User: The target is phage tail assembly chaperone G, from Bacillaceae.

Target sequence: MNNMKVTLEINKKEKQFIAPSIKARAFRRALELNAKLDFENLTVDDLDTLTGFVCEVYGNQFTVDDLYDGLPAAEFLPTLTDTMTAIVSGVGGAEGNEGNDQGK

Starting antibody Fv, numbered sequentially along each chain: VH: QITLKESGPTLVKPTQTLTLTCTVSGFSLTEYGVHWIRQPPGKALEWLGVILRNGDTNYNAAFMSRLTITKDNSKNQVVLTMNNMDPVDTATYYCARTDLDIQAFAYWGQGTLVTVSS VL: DIQMTQSPSSLSASVGDRVTITCKASQDINNDLAWYQQKPGKAPKLLIYDASSRYTGVPDRFSGSGYGTDFTFTISSLQPEDIATYFCQQYYDANYTFGQGTKLEIK

The predicted pose of the binder on its target:
């Protein structure tokens, strides 16, 4: 959990960002969003809300536009939902050792 | 173990097209871009271009009219194509990769010397 | 293009000497600068990134400093195996450029 990361294309470069430590406020907000949103029927407004939340989780190191522009379309929704899942289900969080091997 | 290895012809005649292949191991082309960099004998390194993990390319303006970089993710291969070779293009050609949190080139192939002569 | 100018172009020093090489950028590049070692017939090896951070496995006699346009690379006590050419490189923009190199020889 403490090693959540995302790779974005910004200014023709690939850049990796690492989320800071997750605090209880972010956990609470993730639970609110998870209960409020219909992940089978997401609207554009829902995507904007999730994307804004992900930016906040990463300490605003990048903007909402950076997320929309910097991820391939196929990776966009999984990135949002995996972030939500990691926060909600991984409060005791494992260090990222597989799945997204940035060293690979 | 992360490796990159250049292969292709070592001798090319002026006006011909150079095609070099970089074969990578120990990482996925879906997660890292691969760069091409060359070094004429006794001269500075020159960055040629990159193909990013999503397939987007960026080329050095000095070479972009004759340069194409492509890849095949499933074959772990990145291909440099350079048209209209000239004796001044004689150089050692490298493929290279960054670590994404370190924006410098941490991994290099051994290089291949390409000589362009009539 | 951002031009990287190294000084000196060549240098002779004795084992144990402190060696200093400079690199000047034609514009402000913050600390987006790397130093490489290249031995004859081999690919460059990354030594320093972000102007002052040593890459994994690099001996602590190698160091770097600088910010903006003026950068310094130092070998605190020259060893025989340090015979090489040393290059700076900027990665401030996506059109990477390299210094022309400094050839280091042992007296």

Reply: All structures and outcomes here are computed predictions, untested by experiment.

User: After changing VH aspartate 101 to isoleucine, how well does this binder bind?

Reply: Better than before, by prediction. Asp101, in CDR-H3, only grazes target Gln16, whereas isoleucine rests against target Gln16 and Ile18. A nonpolar side chain plausibly suits this stretch of strand better than a charge. Nearby, VH Leu100 gains a backbone-to-backbone hydrogen bond with target Gln16, and VH Gln103 meets target Lys15, though VH Asn54 loses its hydrogen bond to target Glu9. This becomes the running best.

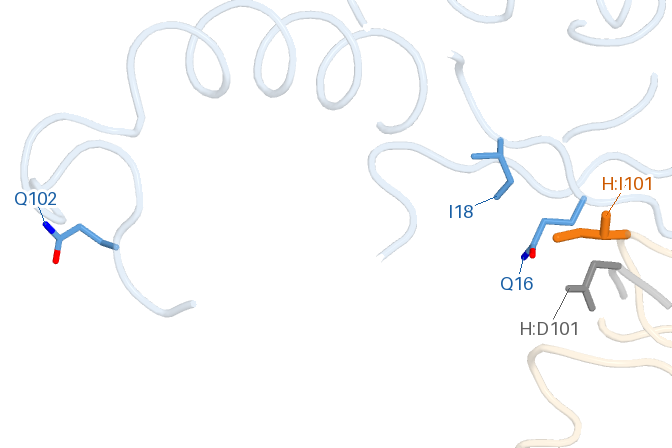
VH aspartate 101 to isoleucine, with the old side chain gray, the new one orange, and target residues including Gln16 and Ile18 blue. Each close-up shows one of several predicted models, with close polar atoms joined by dashes; the description keeps to bonds found in a majority of the models.

User: Does VH isoleucine 101 to threonine weaken the interaction?

Reply: Yes, it is predicted to weaken. Threonine still touches target Gln16 and Ile18, but it is smaller and more polar, so it probably buries less nonpolar surface. Isoleucine stays.

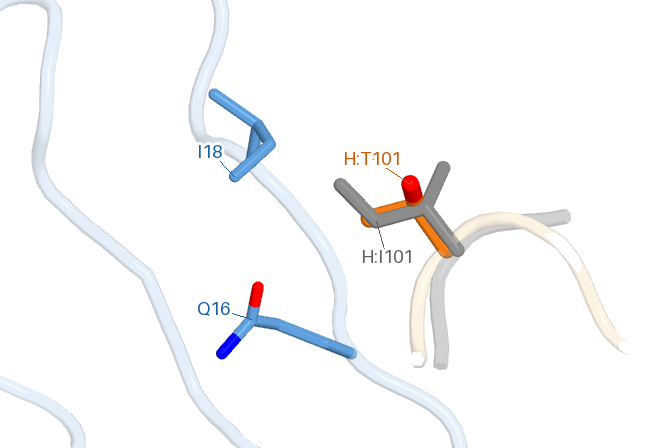
VH isoleucine 101 to threonine, beside target Gln16 and Ile18.

User: Characterise the binding outcome of VH isoleucine 101 to aspartate with VL tyrosine 55 to phenylalanine.

Reply: Impaired binding is predicted. Aspartate makes no lasting target contact, and the neighbouring gains and loss from the first trial are reversed. VL position 55, in CDR-L2, has no stable contact with either side chain, so position 101 is the likelier cause. Neither substitution is kept.

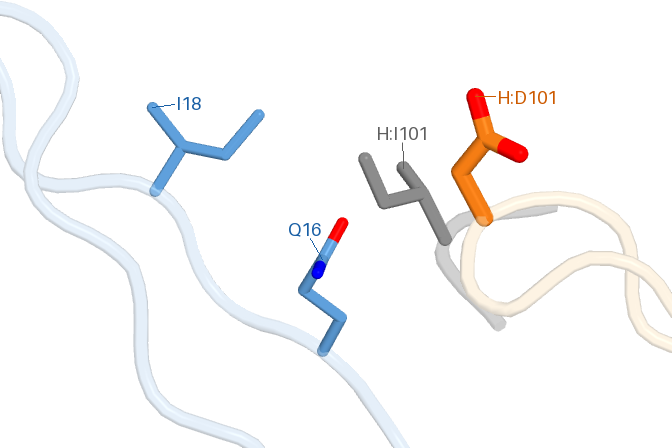
VH isoleucine 101 to aspartate, beside target Gln16 and Ile18.

User: After VH asparagine 54 to threonine, how well does it bind?

Reply: It is expected to bind better. In CDR-H2, asparagine only brushes target Glu9 and Glu14, while threonine settles against Pro72 in a target loop. Its methyl group may suit the nonpolar proline ring. Although VH Arg53 stops packing against target Thr7, Thr54 joins Ile101 in the running best.

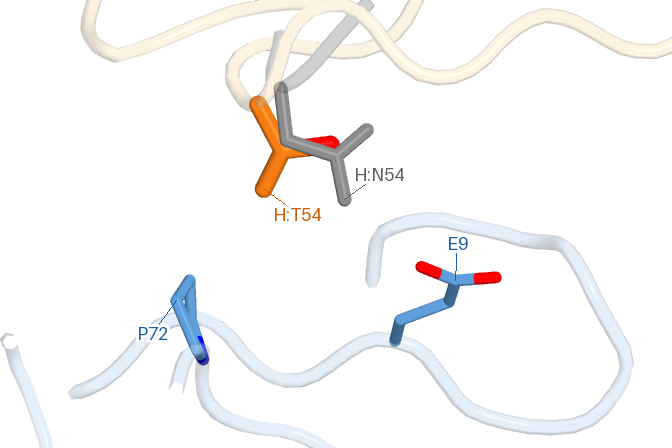
VH asparagine 54 to threonine, with target Glu9 and Pro72.

User: Does VH isoleucine 101 to leucine with VL tyrosine 92 to proline weaken the interaction?

Reply: Yes, the predicted weakening is large. Leucine still lies against target Gln16 and Ile18, and VL position 92, in CDR-L3, keeps its backbone hydrogen bond to target Lys13. However, VL Ala94 loses contact with target Lys12. Proline may strain the loop, or leucine may fit less closely, but this trial cannot separate them. Both are dropped.

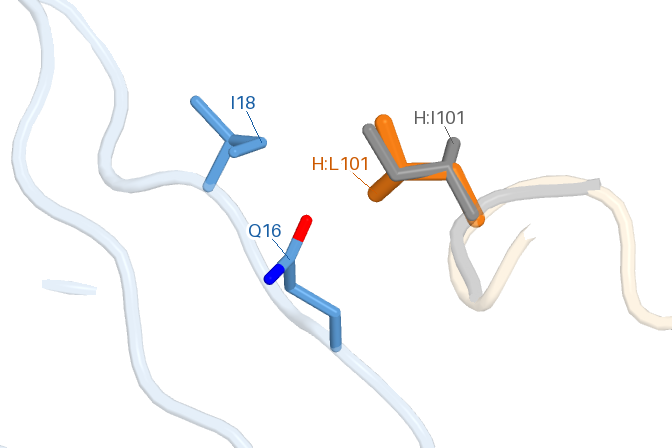
VH isoleucine 101 to leucine near target Gln16 and Ile18, with the old binder laid onto the new pose.

User: Characterise the outcome of VL aspartate 93 to threonine.

Reply: Modelled binding is impaired. Either residue at this CDR-L3 position only skims target Lys13, so the contacts do not explain it. Losing a negative charge near that lysine is one possibility. Aspartate stays.

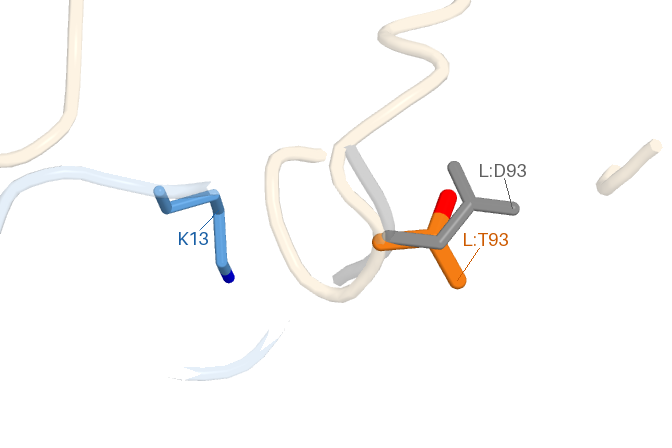
VL aspartate 93 to threonine, beside target Lys13.

User: How well does it bind after VH arginine 53 to tyrosine?

Reply: Less well, according to the prediction. Tyrosine preserves this CDR-H2 position's hydrogen bonds to target Glu14 and the backbone of target Thr7, and lies against both residues. It cannot replace arginine's salt bridge to Glu75 on a target helix, which probably explains the decline. Arginine is retained.

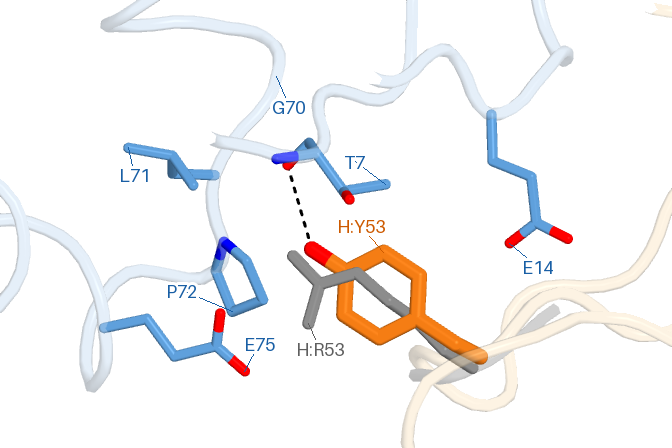
VH arginine 53 to tyrosine, among target residues including Thr7, Glu14 and Glu75.

User: Does VL tyrosine 92 to phenylalanine with VL tyrosine 96 to tryptophan weaken the interaction?

Reply: Yes, the computed interaction weakens. Position 92 keeps its backbone hydrogen bond to target Lys13, and position 96 still leans on that lysine. These unchanged contacts give no explanation, and neither CDR-L3 substitution can be singled out. Both tyrosines stay.

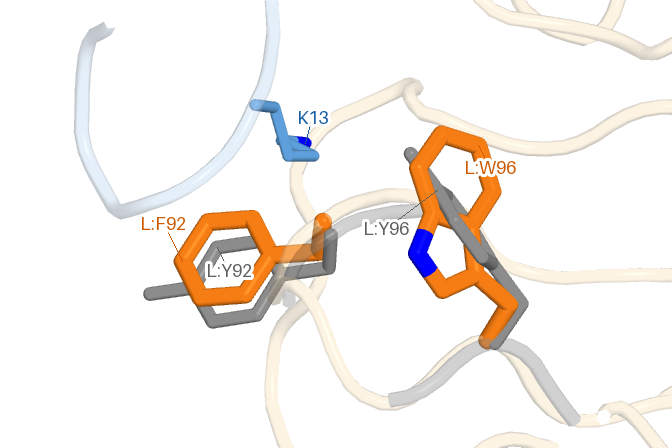
VL tyrosine 92 to phenylalanine and VL tyrosine 96 to tryptophan, around target Lys13.

User: Characterise the outcome of VH arginine 53 to aspartate with VH threonine 54 to methionine.

Reply: Severely impaired binding is predicted. The old pair engages target Thr7, Glu14, Pro72 and Glu75, but the variant cannot be placed reliably, so its contacts are unknown. Aspartate might be repelled by the glutamates, and methionine might crowd the proline. The running best is unchanged.

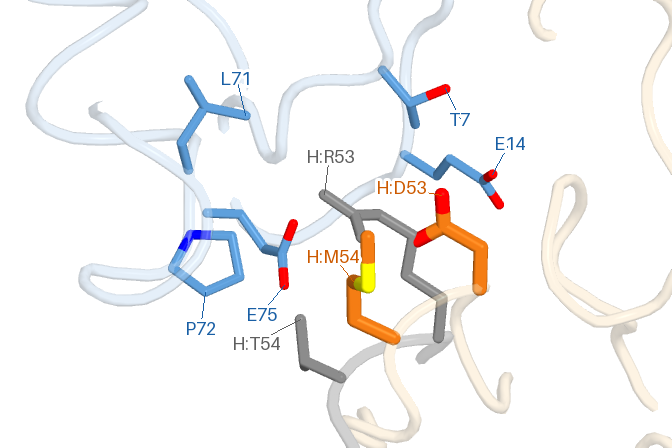
VH arginine 53 to aspartate and VH threonine 54 to methionine, with target Thr7, Glu14, Leu71, Pro72 and Glu75.

User: After VH asparagine 58 to tyrosine with VL aspartate 32 to glutamate, how well does it bind?

Reply: Better than before, as modelled. In CDR-H2, Asn58 touches target Lys12 and hydrogen-bonds to its backbone. Tyrosine trades that bond for one to target Glu9 and lies against both residues. In CDR-L1, Asp32 has no persistent contact, while the longer glutamate forms a salt bridge with target Lys13. Extra reach may help at either site, and both substitutions enter the running best.

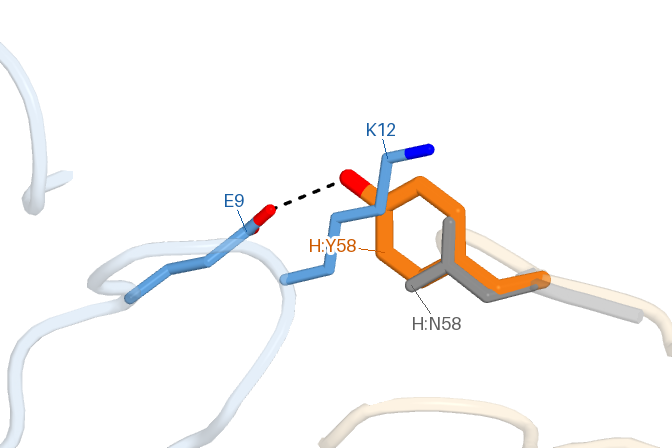
VH asparagine 58 to tyrosine, with target Glu9 and Lys12.

User: Does VH isoleucine 101 to glutamine weaken the interaction?

Reply: Yes, weaker binding is expected. Glutamine still contacts target Gln16 and Ile18, but its flexible, polar side chain may match that surface less well. Isoleucine remains.

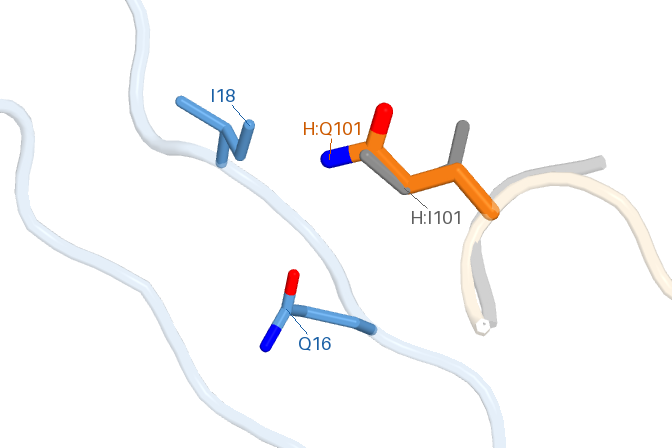
VH isoleucine 101 to glutamine, beside target Gln16 and Ile18.

User: Characterise the outcome of VH tyrosine 58 to aspartate.

Reply: Predicted binding is impaired. The hydrogen bond and packing with target Glu9 disappear, and only a faint contact with target Lys12 survives. Aspartate is probably too short, and its charge is a poor partner for glutamate. Tyrosine stays.

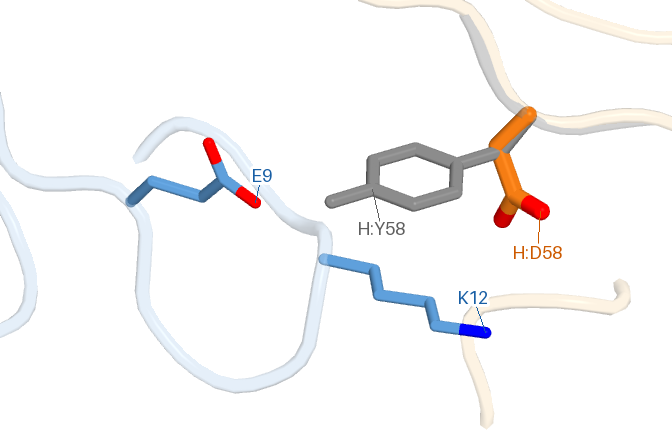
VH tyrosine 58 to aspartate, with target Glu9 and Lys12.

User: How well does it bind after VH isoleucine 101 to serine with VH glutamine 103 to tyrosine?

Reply: Far less well, by prediction. Serine loses target Ile18 and scarcely reaches target Gln16. Tyrosine keeps glutamine's contact with target Lys15 but lacks its hydrogen bond to the backbone of target Glu14. VH Leu100 also loses its backbone bond to target Gln16, and VL Ala94 leaves target Lys12, although VH Arg53 regains packing against target Thr7. Together the substitutions seem to loosen CDR-H3 from the strand, and neither is kept.

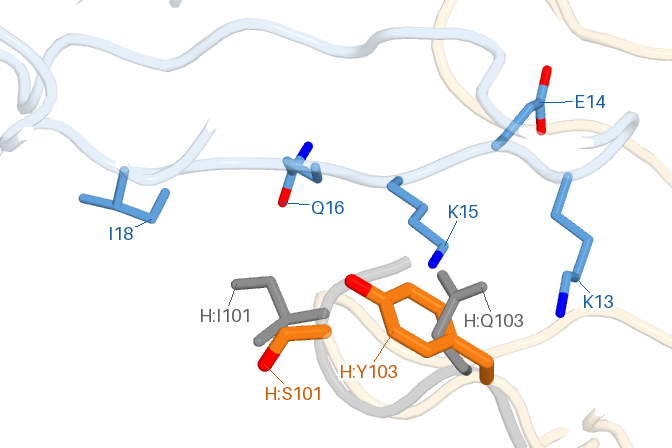
VH glutamine 103 to tyrosine and VH isoleucine 101 to serine, along target Lys13, Glu14, Lys15, Gln16 and Ile18.

User: Does VH isoleucine 101 to glutamine with VL tyrosine 91 to aspartate weaken the interaction?

Reply: No, the modelled interaction is essentially unaffected. Glutamine loses target Ile18 but still touches target Gln16 and now hydrogen-bonds to it. VL position 91, in CDR-L3, keeps its backbone bond to target Lys13. Since glutamine alone fares worse, the aspartate appears to compensate, perhaps through its charge near that lysine. The running best stays as it is.

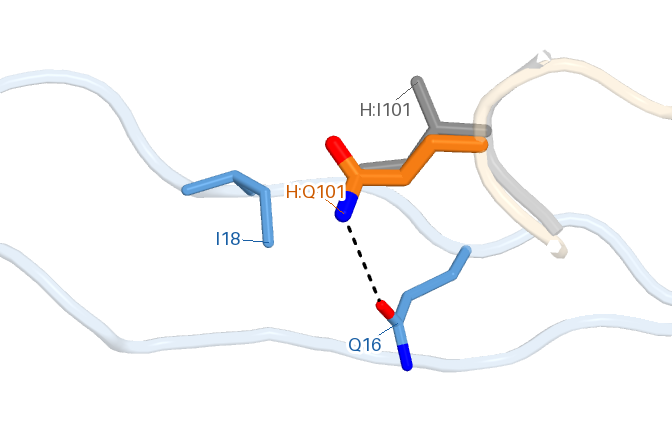
VH isoleucine 101 to glutamine, with target Gln16 and Ile18.

User: Characterise the outcome of VH glutamine 103 to lysine.

Reply: Greatly impaired binding is predicted. Lysine still touches target Lys15, but the hydrogen bond to the backbone of target Glu14 is gone, as it is with tyrosine. That loss probably matters, and a positive charge beside the target lysine may add repulsion. Glutamine stays.

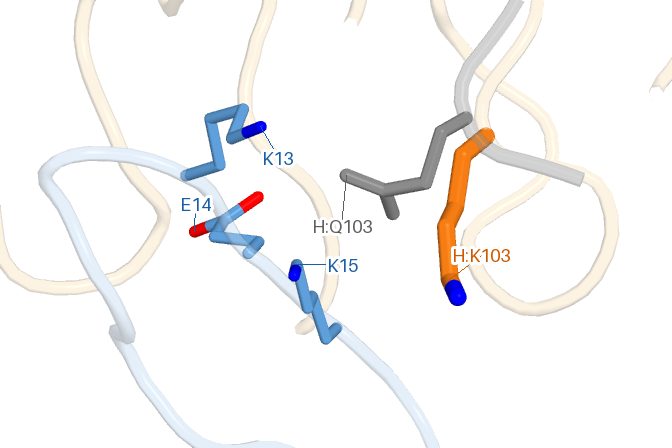
VH glutamine 103 to lysine, beside target Lys13, Glu14 and Lys15.

User: Which design is best overall, and what does this target want from a binder?

Reply: The best design carries VH Thr54, Tyr58 and Ile101 with VL Glu32. It is predicted to bind far better than the start, with a confidently modelled interface.

Its sequence: VH: QITLKESGPTLVKPTQTLTLTCTVSGFSLTEYGVHWIRQPPGKALEWLGVILRTGDTYYNAAFMSRLTITKDNSKNQVVLTMNNMDPVDTATYYCARTDLIIQAFAYWGQGTLVTVSS VL: DIQMTQSPSSLSASVGDRVTITCKASQDINNELAWYQQKPGKAPKLLIYDASSRYTGVPDRFSGSGYGTDFTFTISSLQPEDIATYFCQQYYDANYTFGQGTKLEIK

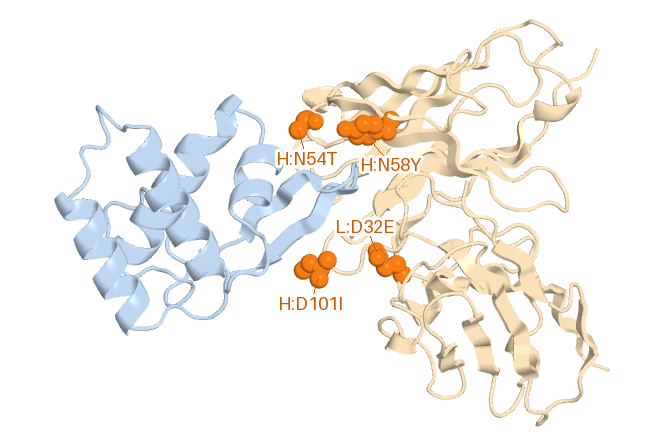
The final complex, with the target pale blue, the binder pale orange, and side chains that differ from the start as orange spheres.

The predictions favor a CDR-H3 that follows the target strand. VH Leu100 pairs with the backbone of target Gln16, a branched, nonpolar VH Ile101 covers target Gln16 and Ile18, and the neutral amide of VH Gln103 bonds to the backbone of target Glu14.

In CDR-H2, they favor a positive VH Arg53 for target Glu75, a compact VH Thr54 against target Pro72, and an aromatic, hydrogen-bonding VH Tyr58 across target Glu9 and Lys12. Around target Lys13, the favored design has acidic VL Glu32 and Asp93, backbone bonds from VL positions 91 and 92, and packing from VL Ala94 and Tyr96.

They argue against a polar residue introduced alone at VH 101, lysine at VH 103, aspartate at VH 58, and giving up the charge at VH 53 or VL 93. Proline at VL 92, methionine at VH 54 and tyrosine at VH 103 are also suspect, though each appears only alongside another substitution.